User: The target is the ribonuclease VapC: MKYLLDTNICVYWRKGNDHIEQKILSGGIDNILVSFITASELYYGAYKSERVDENLAMIRNLIDHINVIESDDAISEAFGKLKASLEKAGMIIDDADLFIAACALVHGLTVVTNNTKHFKRIEDLKLDNWI

The starting nanobody, numbered sequentially like the target, is: QVQLVETGGGLVQAGGSLRLSCAASGRTSRLFAMAWFRQAPGTEREFVALITSDGSTNYADSVKGRFVISRDNDKNMAYLQMNSLKSEDTAIYYCGARLFEFGSDYTRASSIHYWGQGTQVTVSS

The predicted pose of the binder on its target:
Amino acid sequence: MKYLLDTNICVYWRKGNDHIEQKILSGGIDNILVSFITASELYYGAYKSERVDENLAMIRNLIDHINVIESDDAISEAFGKLKASLEKAGMIIDDADLFIAACALVHGLTVVTNNTKHFKRIEDLKLDNWI
Amino acid sequence: QVQLVETGGGLVQAGGSLRLSCAASGRTSRLFAMAWFRQAPGTEREFVALITSDGSTNYADSVKGRFVISRDNDKNMAYLQMNSLKSEDTAIYYCGARLFEFGSDYTRASSIHYWGQGTQVTVSS
């Protein structure tokens, strides 16, 4: 089973959450992924921080050893379909979360998040919560 | 996957020295930390020393001033220079690798992602 971590889960992991660490070990490191959106948000956090160089080094280390899902045409189409469908239903979900969901749907991944209420609105999305 | 192979163990007189080596292979690009742990019979693995990719080090109090960890990032090697050896240093010494800087408290065995098979160090009186 392959897992796509959302940005908040990565933040908890960075802060030393032991439960997340053990789930990553038991699932196998090769089965743990982040999206390009999460990578972008982690770099943003590093650049706005008080310790930019330290935090950049930490993010670069993560990117070297974790699988990153990049954008492509299939993900772009999935995003557009999700956003239009949710807007027609009167549901507003942040674009970053929609890109993460699109990555997961295209690649058959389980999204790991502590905010399952928002992601549950997305049909066929597999969810887990490691908090 | 990271594979770790320890060398340099053996029998040594108290007060003597040994140098352990650990070779890492596989997915070793920007590996965050390499560490040494040890285990005597009937005990849990005990932290000895850790070195990060930027050269920062951490030592167990029981080995401070006697052991020196070093690392060659280009060769994916870690070394443990053990001086002034004591009988209580007798153990199997394990090389460990930690991939990610994410997380905290890297001195616990549960924080190590990959282990070597270990090398025996025996200190005789």

All structures and effects on binding are computed predictions, not measurements.

What happens with T28→I and F102→L in the binder?

Model: This mutant is predicted to bind far more weakly than the starting design, which stays the reference. F102, in CDR3, rests against target C10, W13, R14, M58, I59 and L62, while T28, in CDR1, only grazes target H65. Disturbed packing at 102 is a possible cause, but the mutant cannot be placed reliably, and neither substitution can be singled out.

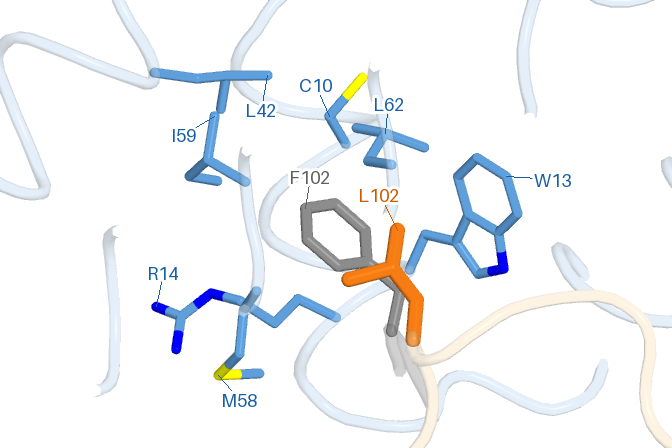
F102→L beside target W13, R14, M58 and L62, with the old side chain gray, the new one orange and target residues blue. Dashes in these pictures mark polar contacts in a single prediction; some don't hold up in repeat predictions, and the text doesn't count them.

User: What about E101→M and H113→N?

Model: The pair is predicted to bind better and is carried into a new reference. In CDR3, M101 keeps glutamate's contact with target M58 and its backbone hydrogen bond to target N61, and adds packing against N61. An uncharged, flexible side chain plausibly suits that helix face. The smaller N113 still touches target I29 but no longer L25, and binder L99 loses contact with target I29.

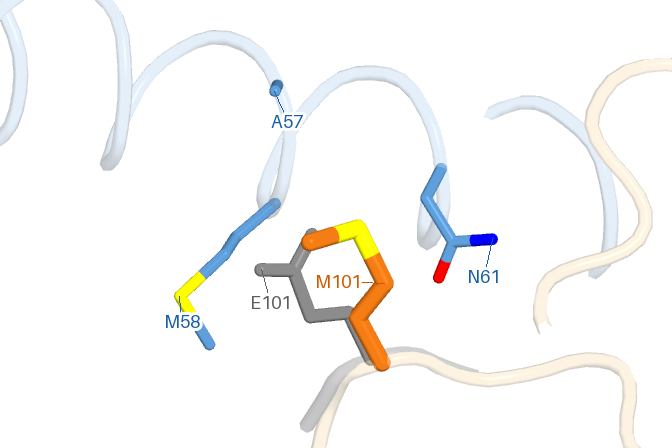
E101→M next to target A57, M58 and N61.

User: How do L31→D and F100→A fare?

Model: They are predicted to bind much worse, with no dependable model of the complex. In the reference, L31 hardly meets the target, whereas the CDR3 ring of F100 lies against target W13, I29, L62 and H65. Alanine probably leaves this largely hydrophobic patch uncovered, though the new charge at 31 may also matter.

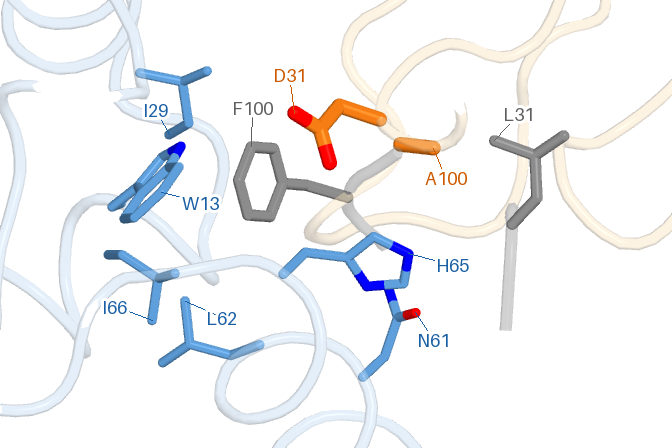
F100→A and L31→D with target W13, I29, L62 and H65.

User: And R30→Q with S104→G?

Model: Predicted binding is about the same, so the reference stands. R30, in CDR1, forms a salt bridge with target D64 and backbone hydrogen bonds to N61 and H65, but also sits near the target's positive R60. Q30 merely brushes target H65, so lost attraction and relieved repulsion may cancel. G104 gives up most of serine's contact with target G16.

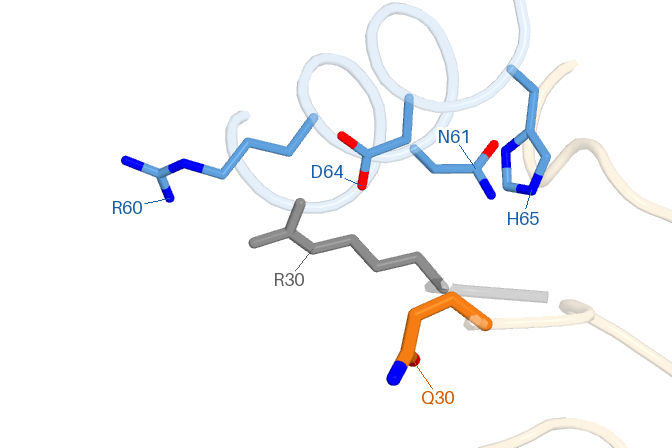
R30→Q near target R60, N61, D64 and H65.

User: What do F100→S and F102→W do?

Model: The mutant is predicted to bind far more weakly, and its position on the target is uncertain. Both phenylalanines lean on target W13 and L62 in the reference. Small, polar serine removes hydrophobic surface and tryptophan may crowd its site, so either could be responsible.

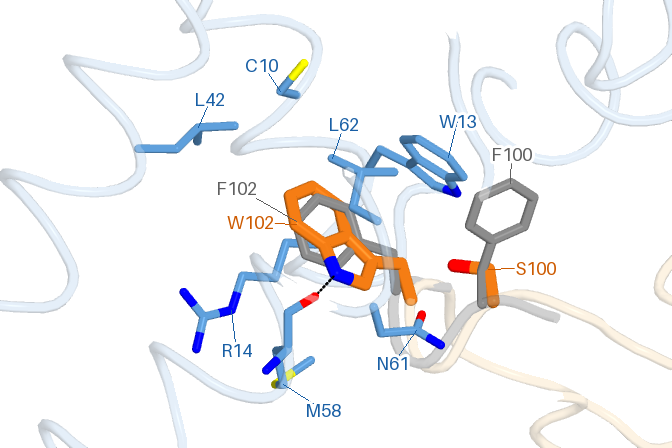
F100→S and F102→W among target C10, W13, M58 and L62.

User: How about R30→I and L99→D?

Model: Together they are predicted to bind much worse. No trustworthy pose emerges, so only the old contacts offer clues. Isoleucine cannot replace R30's salt bridge to target D64. L99, in CDR3, lies against target H65 with its backbone bonded to N61, and aspartate there might have to bury a charge.

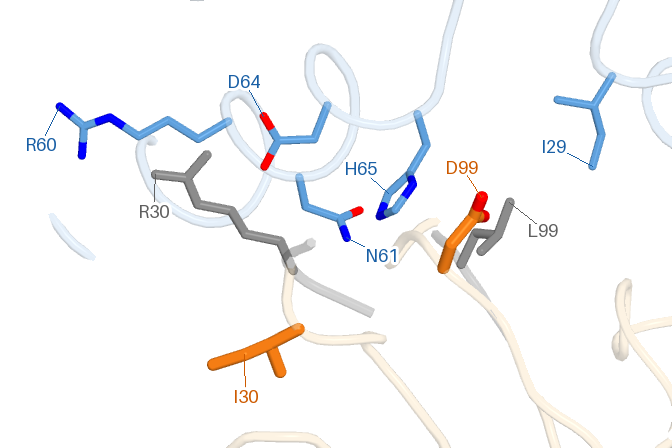
R30→I and L99→D, overlaid on the reference pose, with target R60, N61, D64 and H65.

User: What is the effect of S29→K and F102→V?

Model: This mutant is predicted to bind more tightly and becomes the reference. V102 keeps target W13 and R14 and adds G16, but leaves C10, M58, I59 and L62. K29 loses serine's backbone hydrogen bond to target H65. The binder also shifts: its R27 now reaches target I29 and H65, and the L99 backbone bonds to H65 instead of N61. Since both substituted residues give up contacts, the gain may come from this reseating.

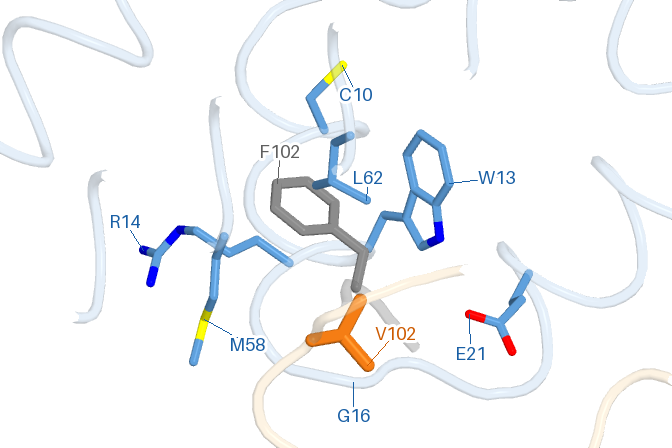
F102→V with target W13, R14, G16 and M58.

User: And M101→G with G103→L?

Model: That combination is predicted to bind far worse. G101 keeps the backbone bond to target N61 but loses methionine's packing against A57, M58 and N61. L103 loses the backbone-to-backbone hydrogen bond that glycine makes with target R14, and binder F100 pulls away from target E21 and L25. CDR3 appears to loosen at several points.

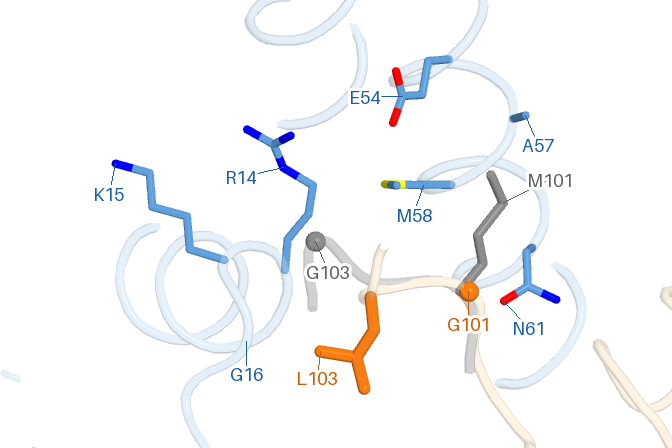
M101→G and G103→L near target R14, G16, A57, M58 and N61.

User: What about R30→L and F100→L?

Model: With these, the binder is predicted to bind much more weakly. L30 retains the backbone bond to target H65 but not the contact with D64. L100 still meets target W13, L62 and H65, yet misses E21, L25 and I29, and binder R27 loses its hold too. Hydrophobicity alone may be insufficient at 100 without the ring's reach.

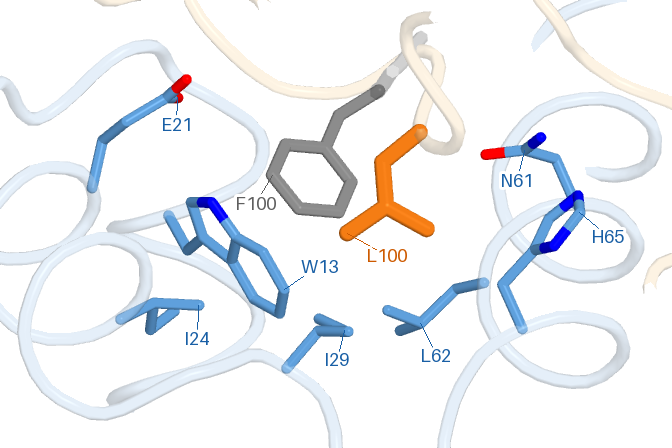
F100→L among target W13, E21, I29, L62 and H65.

User: How do R27→H and F100→V compare with the reference?

Model: They are predicted to bind far worse. H27 stays against target I29 and trades hydrogen bonding with target H65 for target D30. V100 reaches only target W13 and H65. The pose moves, detaching binder L99 from H65, and new contacts from binder K29 apparently fail to compensate.

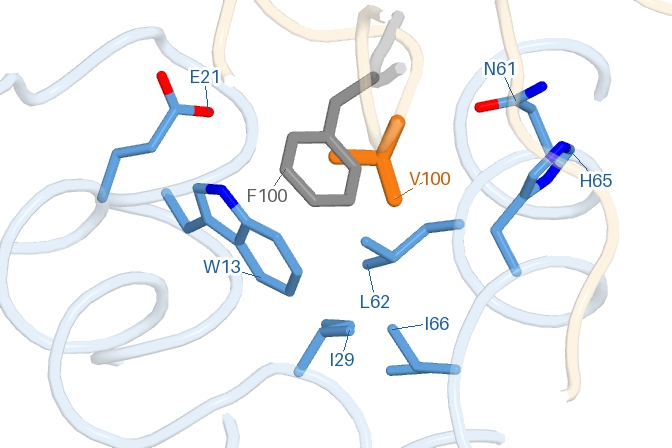
F100→V with target W13, E21, I29, L62 and H65.

User: What happens with G103→R and S104→N?

Model: Predicted binding is essentially unchanged, and neither substitution is kept. R103 preserves the backbone bond to target R14, lies along K15 and M58, forms a salt bridge with E54 and hydrogen-bonds to N55. Repulsion from target R14 and R51 may offset those gains, as may binder F100's lost contact with target L62. N104 only skims target D18.

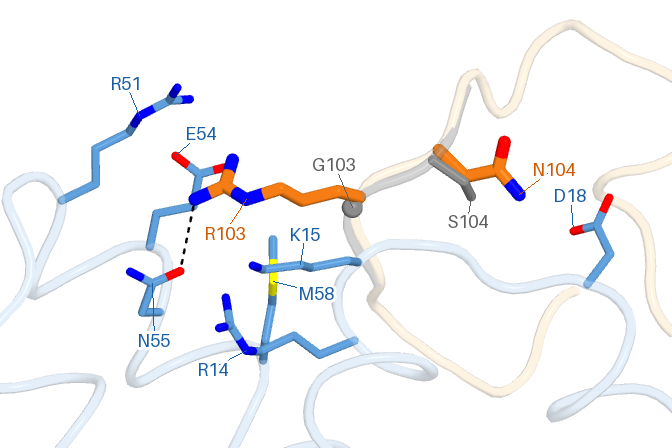
G103→R and S104→N near target R14, K15, D18, R51 and E54.

User: And K29→M with Y114→F?

Model: This mutant is predicted to bind far more weakly, with no convincing placement on the target. In the reference, K29 scarcely reaches target H65, and Y114, in CDR3, only grazes target L25 and I29. Such light contacts do not explain so large a loss.

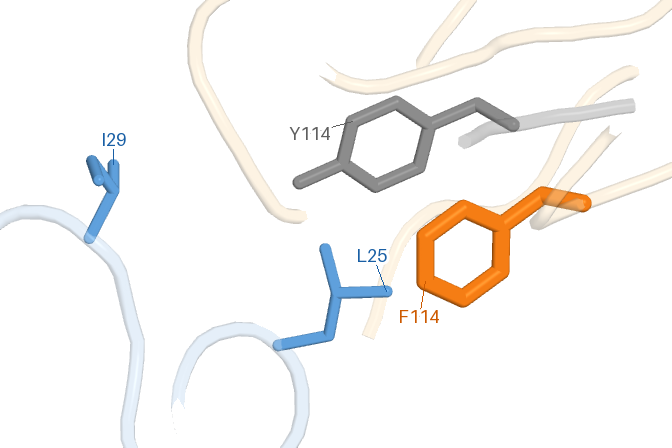
Y114→F beside target L25 and I29.

User: What do R30→Y and V102→E do?

Model: The pair is predicted to bind much worse, and the bound arrangement is unresolved. V102 nestles against target W13, R14 and G16, where glutamate may be costly to bury despite the nearby arginine. Tyrosine also replaces the R30 side chain that meets target D64, so the cause is ambiguous.

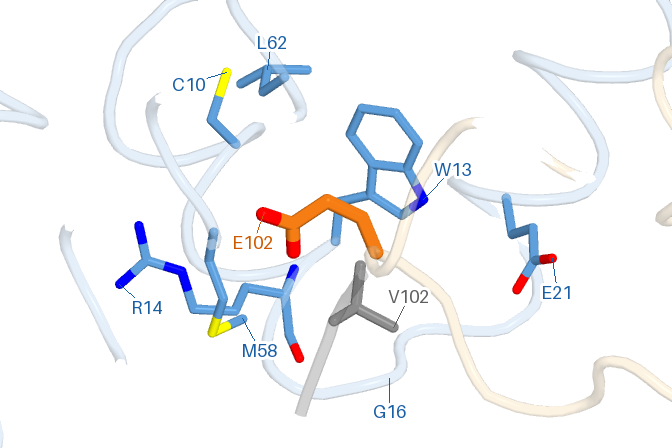
V102→E with target W13, R14, G16 and E21.

User: How about R30→N and G103→Q?

Model: The mutant is predicted to bind better, and both substitutions join the reference. Q103 keeps the backbone bond to target R14 and adds packing against K15 and M58, much as arginine does but without a positive charge, which may explain the benefit. N30 gives up target D64 while keeping the backbone bond to H65, and binder L99 regains its bond to target N61.

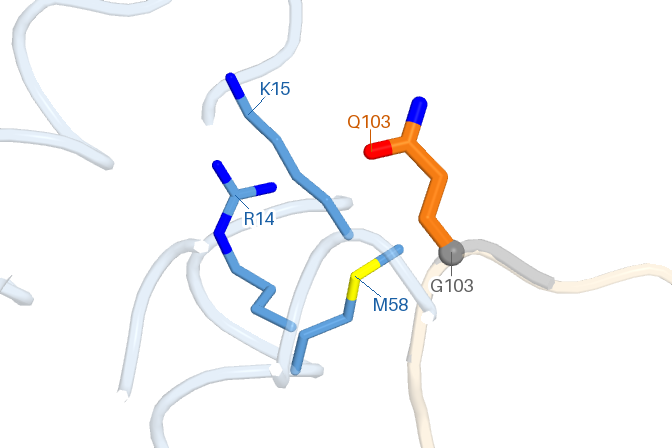
G103→Q against target R14, K15 and M58.

User: What is the effect of N30→Y and N113→L?

Model: They are predicted to bind far more weakly, and no reliable complex results. In the current reference, N113 hydrogen-bonds to target E21 and touches L25, and leucine's side chain cannot make that bond. A bulky ring at 30, where the backbone binds target H65, could contribute as well.

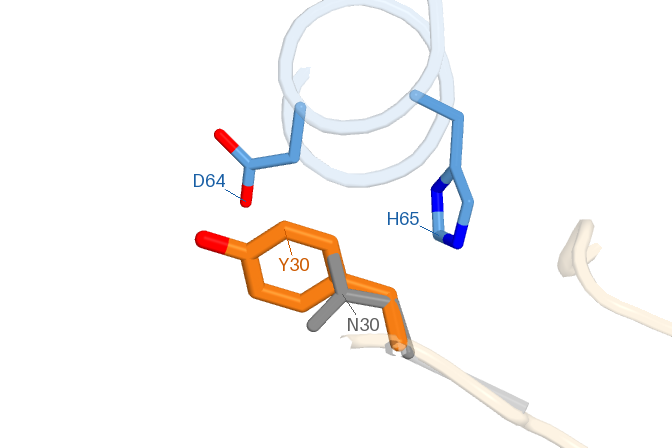
N30→Y beside target D64 and H65.

User: And N30→Y with L99→Y?

Model: This mutant is predicted to bind worse. Y30 adds packing against target D64 and H65, and Y99 adds target I29. Both keep their backbone bonds to H65, but the bond from 99 to target N61 disappears. The extra contact brings no predicted benefit, and the contacts do not clearly show why.

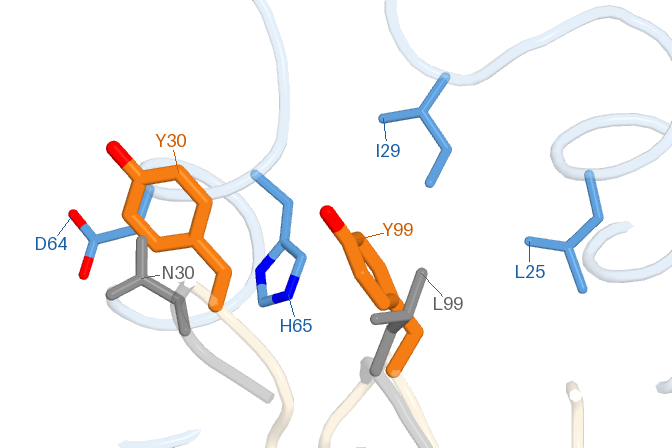
L99→Y and N30→Y with target L25, I29, D64 and H65.

User: How do K29→Q and N30→R fare?

Model: They are predicted to bind about as well as the reference, which is retained. Q29, like lysine, hardly touches target H65. R30 recovers packing against target D64 and hydrogen-bonds to its backbone, while binder L99 loses its bond to target N61, possibly an even trade.

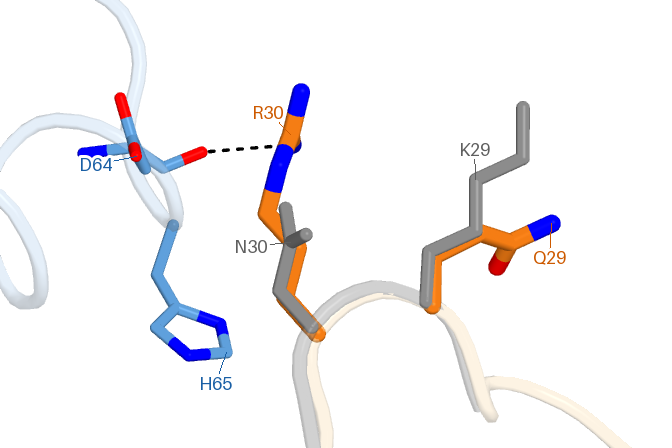
N30→R and K29→Q near target D64 and H65.

User: What about F100→I and M101→R?

Model: The binder is predicted to bind much more weakly. I100 keeps target W13, I29, L62 and H65 but loses E21 and L25. R101 holds target M58 and the backbone bond to N61, yet no longer packs against A57 or N61. Binder L99 also loses its bond to target H65. Thinner packing at both neighboring positions is a likely cause.

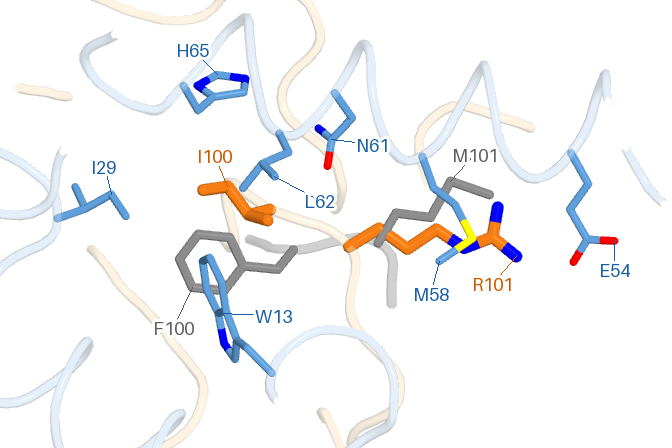
F100→I and M101→R among target W13, I29, M58, N61 and L62.

User: Which design is best overall, and what does this target want from a binder?

Model: The best carries S29→K, R30→N, E101→M, F102→V, G103→Q and H113→N. It is predicted to bind far more tightly than the start, with a confidently modelled interface.

Its sequence is: QVQLVETGGGLVQAGGSLRLSCAASGRTKNLFAMAWFRQAPGTEREFVALITSDGSTNYADSVKGRFVISRDNDKNMAYLQMNSLKSEDTAIYYCGARLFMVQSDYTRASSINYWGQGTQVTVSS

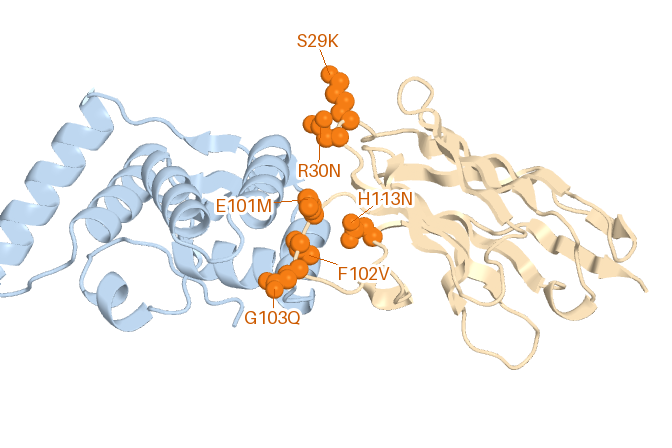
The whole final complex, with the target pale blue, the binder pale orange and side chains that differ from the start as orange spheres.

The predictions favor an interface carried by binder positions 99 to 103, although substitutions come in pairs, so individual preferences are inferences. Phenylalanine at 100 spans target W13, E21, L25, I29, L62 and H65, and every mutant replacing it is predicted to bind far worse. Around it, the favored residues are leucine at 99 against target H65, methionine at 101 along A57, M58 and N61, compact valine at 102 beside W13, and neutral, polar glutamine at 103 over K15 and M58. This stretch also makes backbone hydrogen bonds to target R14, N61 and H65.

At the edges, binder R27 pairs with target D30, while binder R98 and N113 engage target E21. Binder position 30 accepts polar arginine, glutamine or asparagine, and a salt bridge to target D64 appears dispensable.

The predictions argue against smaller side chains at 100, acidic ones at 99 or 102, glycine or arginine at 101, leucine at 102, 103 or 113, and hydrophobic or aromatic residues at 30.